The target was a DNA-binding response regulator from the Chryseobacterium group, possibly a single domain of it.

Target sequence: MKVETFSKNTNQKPINISKREREIIKLYCEGNEVKKIASLLNISEFTVKSHLKNIYKKLGVRNARELSSYFENFS

Starting antibody Fv, numbered sequentially along each chain: VH: EVQLVESGGGLVQPGGSLKLSCAASGFTISNSEIHWVRQASGKGLEWVGRITDKARNFATAYAASMRGRLTISRDDSKNTAFLQMNSLKSDDTAMYYCVITDGNGIEQWGQGTLVTVSS VL: DIVMTQSPLSLSVTPGEPASISCRSSQSVVNDDDINFLEWYLQKPGQSPQPLIYLDDNRASGVPDRFSGSGSGTDFTLKIIRVEAEDAGTYYCMQSLESPYTFGQGTRLEIK

Modelled complex:
Amino acid sequence: MKVETFSKNTNQKPINISKREREIIKLYCEGNEVKKIASLLNISEFTVKSHLKNIYKKLGVRNARELSSYFENFS
Amino acid sequence: EVQLVESGGGLVQPGGSLKLSCAASGFTISNSEIHWVRQASGKGLEWVGRITDKARNFATAYAASMRGRLTISRDDSKNTAFLQMNSLKSDDTAMYYCVITDGNGIEQWGQGTLVTVSS
Amino acid sequence: DIVMTQSPLSLSVTPGEPASISCRSSQSVVNDDDINFLEWYLQKPGQSPQPLIYLDDNRASGVPDRFSGSGSGTDFTLKIIRVEAEDAGTYYCMQSLESPYTFGQGTRLEIK
């Protein structure tokens, strides 16, 4: 219930967030470092950083804490 | 077509007030930060301040040179942002731009609105 | 406030030749994920500024690949590998890590 409730709350996302960006946001907000995310998704660290830069630009956030706060306050 | 249009500039005497508007079309501003940037004639760019969106509680921040004299606000139902300027001084004379990143991550700049503070 | 210092303040380049503009910050503009919050803008004569590069090395939409950004921490460079006439204008760097956001003083690029 609690874990699934958190997943349901992530459906209230900013506009134009891609599926891959949502995957990266979820893993990043769970506390995973870029290297771990790259491994989990079978992509390069460069690609993870590129997605994070796009996310940061779209949402105007600058780190994981701001990103997590953004989604908690949005719900 | 995506567009930002600033308005409300003009001539004002020192100590006066103006309220600038920034109207967005072609995209919705409700999830975006809104920034104001100014440029005095023949000079460089200066960040003035910003207001965040609802998810970040509409938090504001201002440059020290303008602190206490500015209020940035937004009306998301009208897709419009505002810059209220009070106690204007001659060195506030500048072109004022609004800057908003659209939902696709593209940073949009308006054409600017000129504020002239002169006796 | 983080002070952004550009060099040179002016340069004149022959079409087809490279150009390089330096931007130095008074303190680090990098976050905990090693992402540099450093922006580049071009302002052509009589126009509003337009974004060129965001977050150090990402080209903004519509920006040709002859433009590139690089750098780390406090030292950043904008490069144009083959300058064209349309590249004339004033280039600004800006840090977007912490308020107040601050611009460099600008670099005027003239095409010979």

Nothing here was measured: all structures and effects on binding are predictions.

## Design 1: Light-chain polar groups

According to the model, light-chain p.Asn31Asp, p.Asp33Ser, p.Tyr54Phe and p.Ser96Gly together likely weakened binding greatly. Originally, Asn31 hydrogen-bonded to the backbone of target Arg62, Asp33 to target Tyr28 and Tyr56, and framework Tyr54 to target Asn54, while Ser96 only grazed Arg62. The variant had no reliable pose. Disrupted hydrogen bonding was a plausible cause, but no single substitution could be blamed.

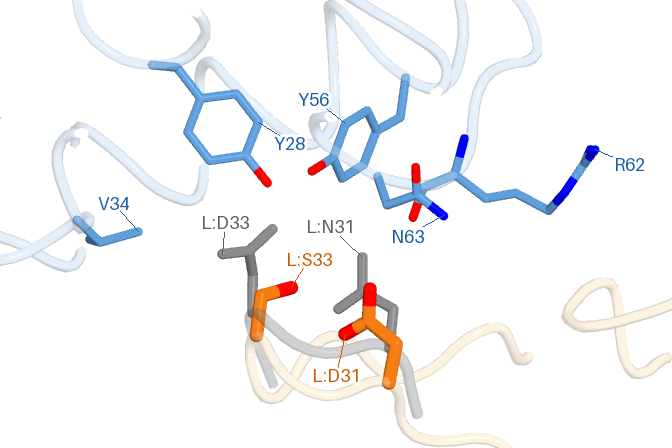
Light-chain p.Asp33Ser and p.Asn31Asp overlaid on the earlier pose near target Tyr28, Tyr56 and Arg62, with old side chains gray, new ones orange and target residues blue. Throughout, dashed lines are the polar contacts of just the one model drawn; some don't hold up in repeat predictions, and the text doesn't count them.

## Design 2: CDR-H3 and CDR-L1

Compared with the starting design, heavy-chain p.Glu107Gly with light-chain p.Asn31Arg, p.Ile35Leu and p.Phe37Trp showed a large loss of predicted affinity. Glycine could not keep Glu107's salt bridge to target Lys57. Ile35 and Phe37 had both rested against target Tyr56, so reshaping them may also have hurt, although the variant could not be placed with confidence.

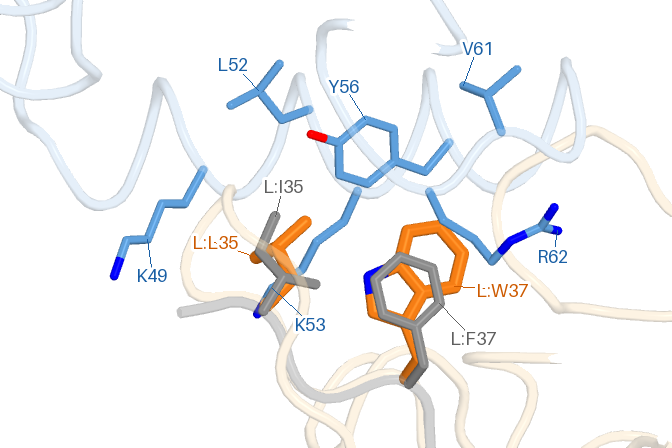
Light-chain p.Ile35Leu and p.Phe37Trp overlaid on the earlier pose near target Lys53, Tyr56 and Arg62.

## Design 3: Heavy-chain position 33

With heavy-chain p.Glu33Tyr, the binder plausibly bound worse in the model, and the substitution was dropped. Glu33, in CDR-H1, had only brushed target Gly60 and Arg62, and the variant lacked a dependable pose. Such light contact explained little, though an acid may have suited the nearby arginine better than a bulky ring.

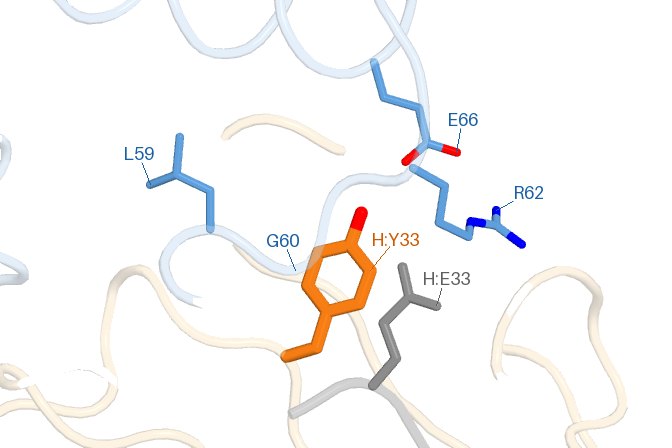
Heavy-chain p.Glu33Tyr with target Gly60 and Arg62.

## Design 4: Light-chain position 37

When light-chain p.Phe37Glu was made, predicted binding fell sharply, and no credible pose remained. The CDR-L1 phenylalanine had packed against target Tyr56 and Arg62. Glutamate could in principle pair with arginine, but the site appeared to need the ring's flat, nonpolar surface more than a complementary charge.

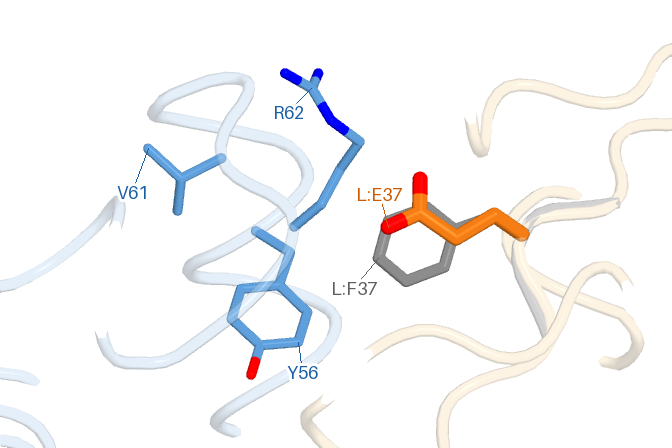
Light-chain p.Phe37Glu overlaid on the earlier pose near target Tyr56 and Arg62.

## Design 5: Light-chain position 31

The model indicated that light-chain p.Asn31Asp alone likely diminished binding greatly, leaving the pose uncertain. Aspartate matches asparagine in size but lacks its side-chain hydrogen-bond donor, which may have served the bond to the backbone of target Arg62. This substitution could have been enough to account for design 1.

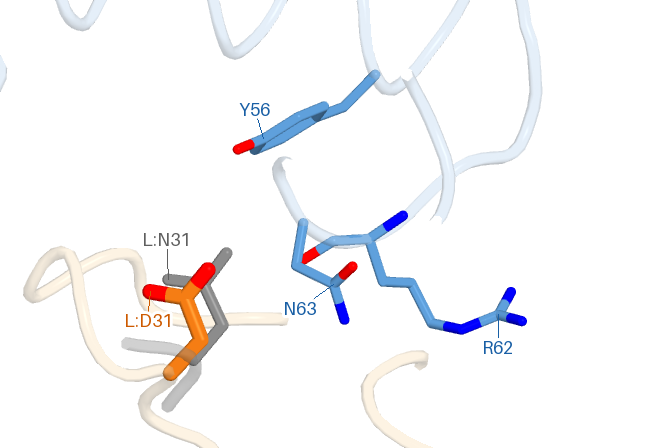
Light-chain p.Asn31Asp overlaid on the earlier pose near target Arg62 and Asn63.

## Design 6: Acidic residues in both chains

The binder carrying heavy-chain p.Glu107Tyr and light-chain p.Phe37Asp, p.Asn58Glu and p.Ser96Glu had far lower predicted affinity than the starting design. Asn58 and Ser96 had made only glancing contact with target Lys53 and Arg62, respectively. No pose was trustworthy, but the added acids apparently could not offset removing both the Phe37 ring and Glu107's pairing with target Lys57.

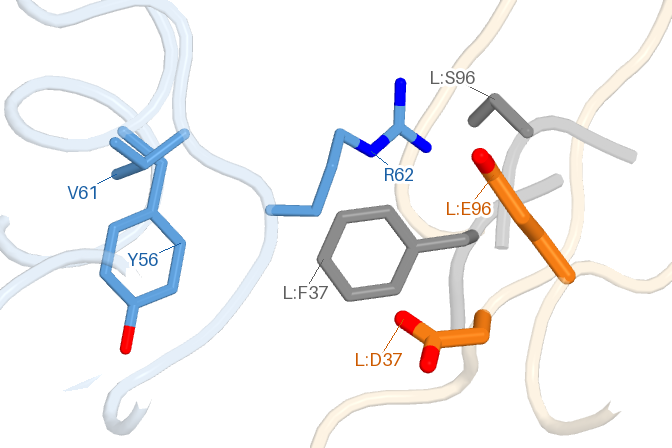
Light-chain p.Phe37Asp and p.Ser96Glu with target Tyr56, Val61 and Arg62.

## Design 7: Heavy-chain position 52

With heavy-chain p.Thr52Arg in place, the binder plausibly bound better in the model and became the best design so far. The CDR-H2 threonine had made no consistent contact, whereas arginine reached close to target Arg62. Like charges normally repel, so the contacts did not explain the gain.

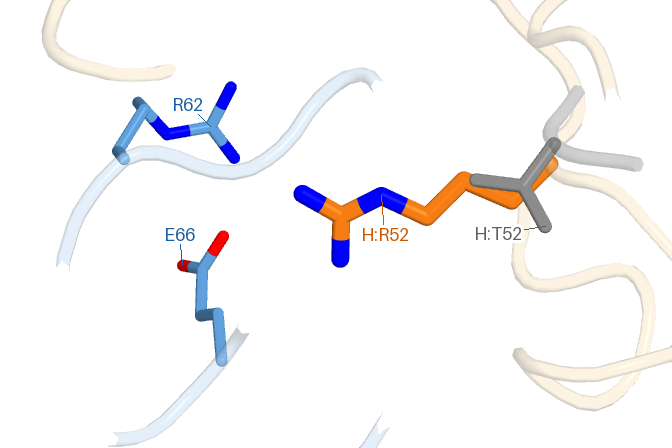
Heavy-chain p.Thr52Arg with target Arg62 and Glu66.

## Design 8: CDR-H3, CDR-L1 and CDR-L3

Making heavy-chain p.Thr101Tyr and p.Gly105Ile with light-chain p.Asp34Lys and p.Tyr101Met sent predicted binding far below the best design so far. Lysine reversed the charge that had paired Asp34 with target Lys49, and the heavy-chain substitutions added bulk where small residues had met target Lys57. Methionine could not retain light-chain Tyr101's hydrogen bond to target Arg62. Repulsion or crowding was conceivable, but no reliable pose emerged to check either.

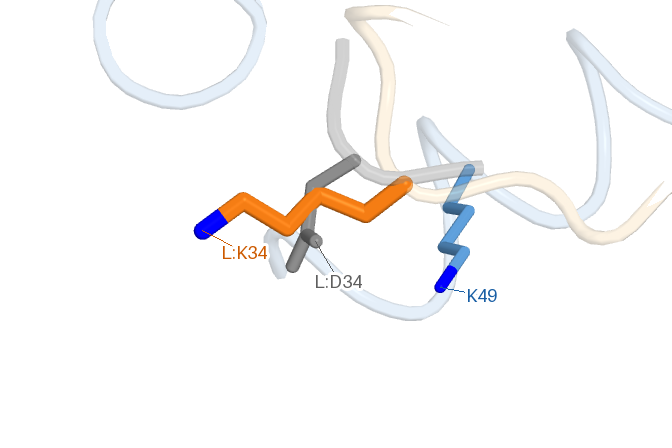
Light-chain p.Asp34Lys with target Lys49.

## Design 9: Heavy-chain positions 56 and 104

From what the model said, heavy-chain p.Arg56Met and p.Asn104Asp likely enhanced binding, and both were carried forward. Arg56 had hydrogen-bonded to the backbone of target Leu59 and Gly60 and leaned on target Tyr70; methionine gave up those bonds and packed against target Glu66 and Tyr70. Asn104 had hydrogen-bonded to target Asn16, while aspartate formed a salt bridge with target Lys13.

Elsewhere, heavy-chain Glu33 gained a salt bridge to target Arg62, heavy-chain Arg52 gained one to Glu66, and heavy-chain Gly26 bonded backbone to backbone with Lys13. Better charge pairing may have explained the benefit, which could not be divided between the substitutions.

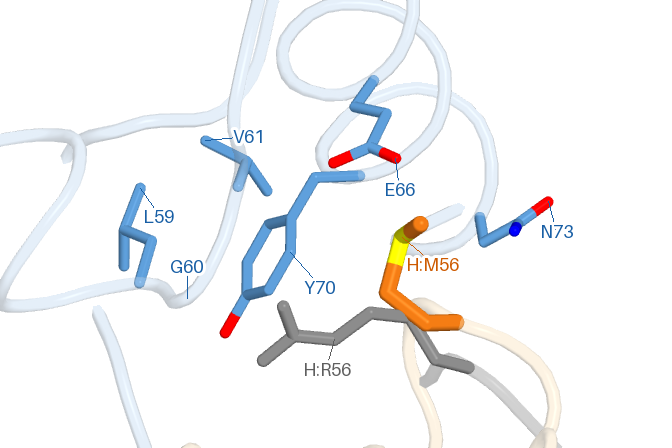
Heavy-chain p.Arg56Met with target Leu59, Gly60, Glu66 and Tyr70.

## Design 10: Light-chain position 101

Relative to the best design so far, light-chain p.Tyr101Asn gave a gain in predicted affinity and was kept. The CDR-L3 tyrosine had packed against and hydrogen-bonded to target Arg62, whereas asparagine made no lasting contact. The contacts therefore offered no explanation, but the tyrosine was apparently dispensable in this background.

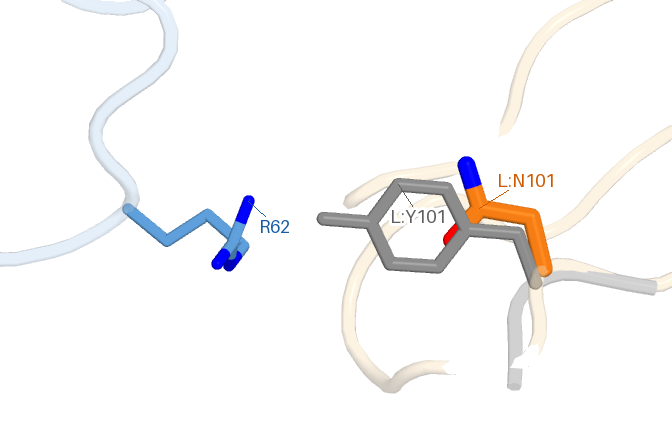
Light-chain p.Tyr101Asn with target Arg62.

## Design 11: Heavy-chain position 52 again

With heavy-chain p.Arg52Asn, the modelled binder plausibly bound worse, so arginine stayed. By then, Arg52 had a salt bridge to target Glu66 and a hydrogen bond to the backbone of target Gly60. The shorter, neutral asparagine lost both and only skimmed target Arg62, although heavy-chain Glu33 now packed against Gly60. Arginine's reach and charge seemed to outweigh its proximity to another arginine.

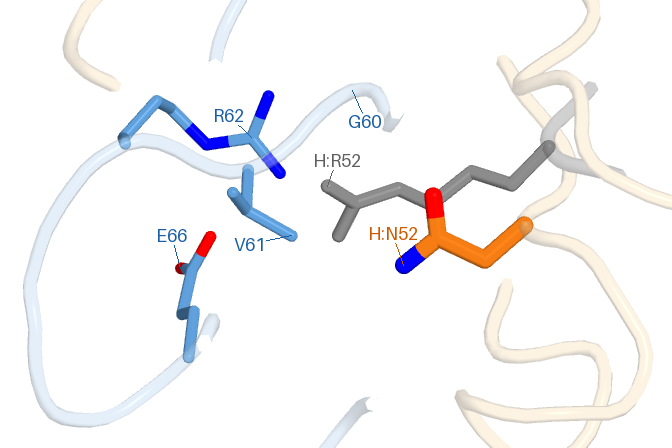
Heavy-chain p.Arg52Asn with target Gly60, Arg62 and Glu66.

## Design 12: CDR-H2, CDR-L1 and CDR-L3

When heavy-chain p.Met56Lys was combined with light-chain p.Asp33Asn, p.Ser96Glu and p.Ser99Leu, predicted binding dropped steeply from the best design so far. Lys56 still met target Tyr70 but no longer packed on target Glu66. Asn33 kept the hydrogen bonds to target Tyr28 and Tyr56 but lost the packing on Tyr28. Position 99 stayed clear of the target.

Glu96 gained a salt bridge to target Lys57 and a backbone hydrogen bond to target Arg62, yet heavy-chain Asn31 and Asp53 lost their respective hydrogen bond and packing with Tyr70. A looser hold on that tyrosine may have outweighed the new bonds.

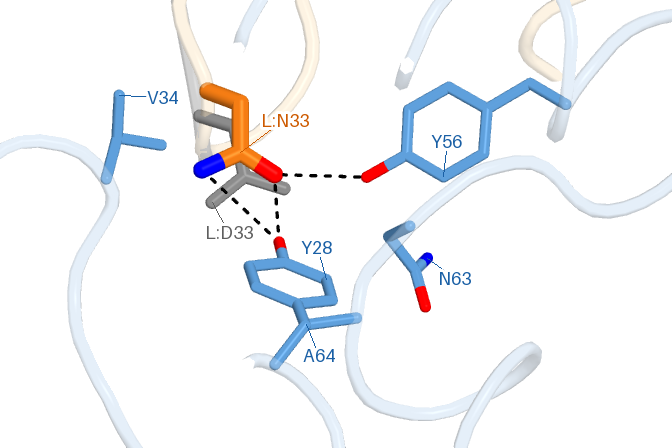
Light-chain p.Asp33Asn with target Tyr28, Val34 and Tyr56.

## Design 13: Light-chain position 31 again

By the model's account, light-chain p.Asn31Tyr likely reduced binding greatly and was not kept. The complex had no convincing pose. Aspartate, arginine and tyrosine had now all appeared here in much weaker predicted binders, the first and last on their own. The bond to the backbone of target Arg62 seemed to call for a small, neutral amide.

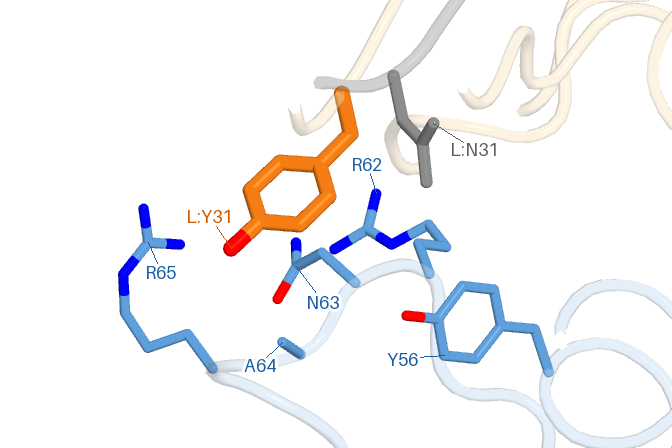
Light-chain p.Asn31Tyr with target Tyr56, Arg62 and Asn63.

## Design 14: Small residues in CDR-H2 and CDR-H3

Against the best design so far, heavy-chain p.Asp53Ser, p.Ala55Ser, p.Thr101Pro and p.Gly105Ala showed higher predicted affinity, and all were carried forward. Ser53 gave up aspartate's hydrogen bond and most of its contact with target Tyr70. Ser55 preserved the packing on Tyr70 and the backbone bond to target Asn73, and Pro101 lay against target Lys57 as threonine had.

Ala105 packed on target Lys57 and Lys58, which glycine had scarcely reached. Heavy-chain Glu33 and Met56 also gained packing on target Gly60 and Val61, respectively. A snugger fit or a stiffer CDR-H3 may have helped, but no substitution was tested alone.

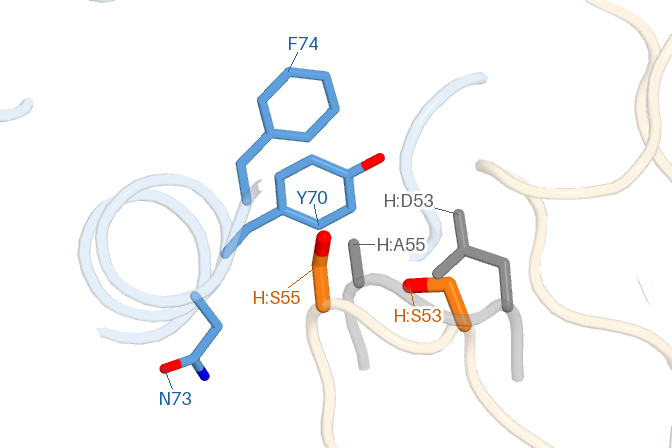
Heavy-chain p.Ala55Ser and p.Asp53Ser with target Tyr70, Asn73 and Phe74.

## Design 15: The heavy-chain loops

With heavy-chain p.Phe27Met, p.Thr28Val, p.Ser55Arg and p.Ala105His, the binder plausibly bound far worse in the model than the best design so far. Position 27 remained marginal. Val28 added packing on target Gln12, Lys13 and Pro14, Arg55 reached target Phe74 and the backbone of target Tyr70, and light-chain Asp34 gained a backbone bond to target Lys49.

However, His105 lost alanine's packing on target Lys57 and Lys58. Heavy-chain Pro101 left Lys57, Met56 left target Val61, and Gly103 lost its backbone bond to target Asn16. Peripheral gains apparently could not compensate for an unseated CDR-H3.

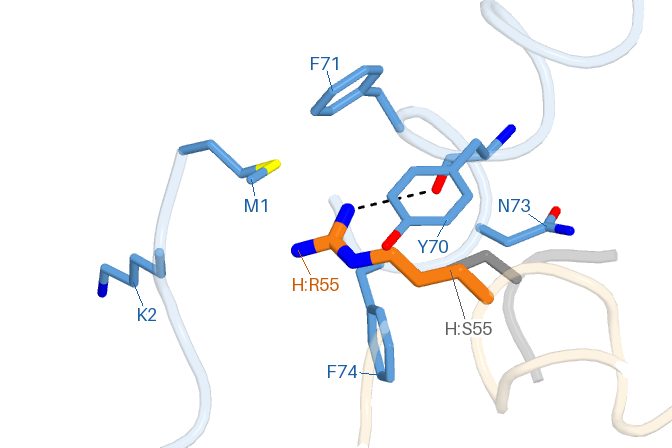
Heavy-chain p.Ser55Arg with target Tyr70, Asn73 and Phe74.

## What the predictions favored

Design 14 was the best overall, with a confidently modelled interface and far stronger predicted binding than the start. It carried heavy-chain p.Thr52Arg, p.Asp53Ser, p.Ala55Ser, p.Arg56Met, p.Thr101Pro, p.Asn104Asp and p.Gly105Ala, plus light-chain p.Tyr101Asn.

Final sequence: VH: EVQLVESGGGLVQPGGSLKLSCAASGFTISNSEIHWVRQASGKGLEWVGRIRSKSMNFATAYAASMRGRLTISRDDSKNTAFLQMNSLKSDDTAMYYCVIPDGDAIEQWGQGTLVTVSS VL: DIVMTQSPLSLSVTPGEPASISCRSSQSVVNDDDINFLEWYLQKPGQSPQPLIYLDDNRASGVPDRFSGSGSGTDFTLKIIRVEAEDAGTYYCMQSLESPNTFGQGTRLEIK

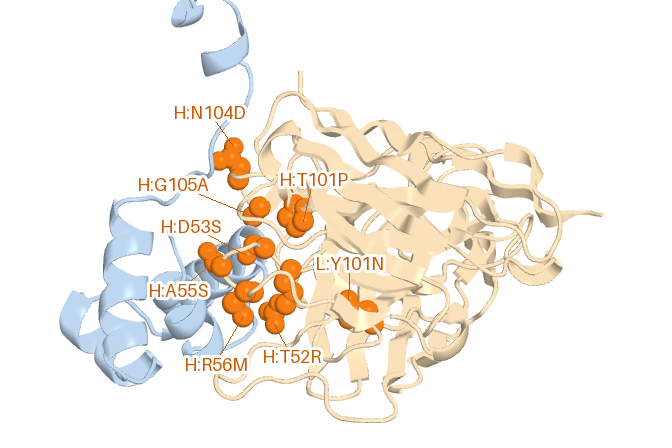
The final complex, with the target pale blue, the binder pale orange and side chains differing from the start as orange spheres.

Around target Tyr56 and Arg62, the predictions favored keeping light-chain Asn31 as a compact amide and Phe37 as a nonpolar ring, with heavy-chain Glu33 supplying a countercharge. Light-chain Asp33 and Ile35 completed the contact with Tyr56.

The target's lysines were met by acids: heavy-chain Asp104 at Lys13, light-chain Asp34 at Lys49, light-chain Asp57 at Lys53, and heavy-chain Glu107 and light-chain Glu39 at Lys57. Target Glu66 suited a long, positive side chain at heavy-chain 52. With support only from combined substitutions, the predictions also favored methionine at heavy-chain 56 against target Tyr70, and compact residues at heavy-chain 101 and 105 against target Lys57.

The changes to avoid were replacing light-chain Asn31, putting an acid at light-chain 37, and giving up heavy-chain Glu33 or Arg52. Less certainly, the predictions disfavored removing the acids paired with target lysines or adding bulk at heavy-chain 105.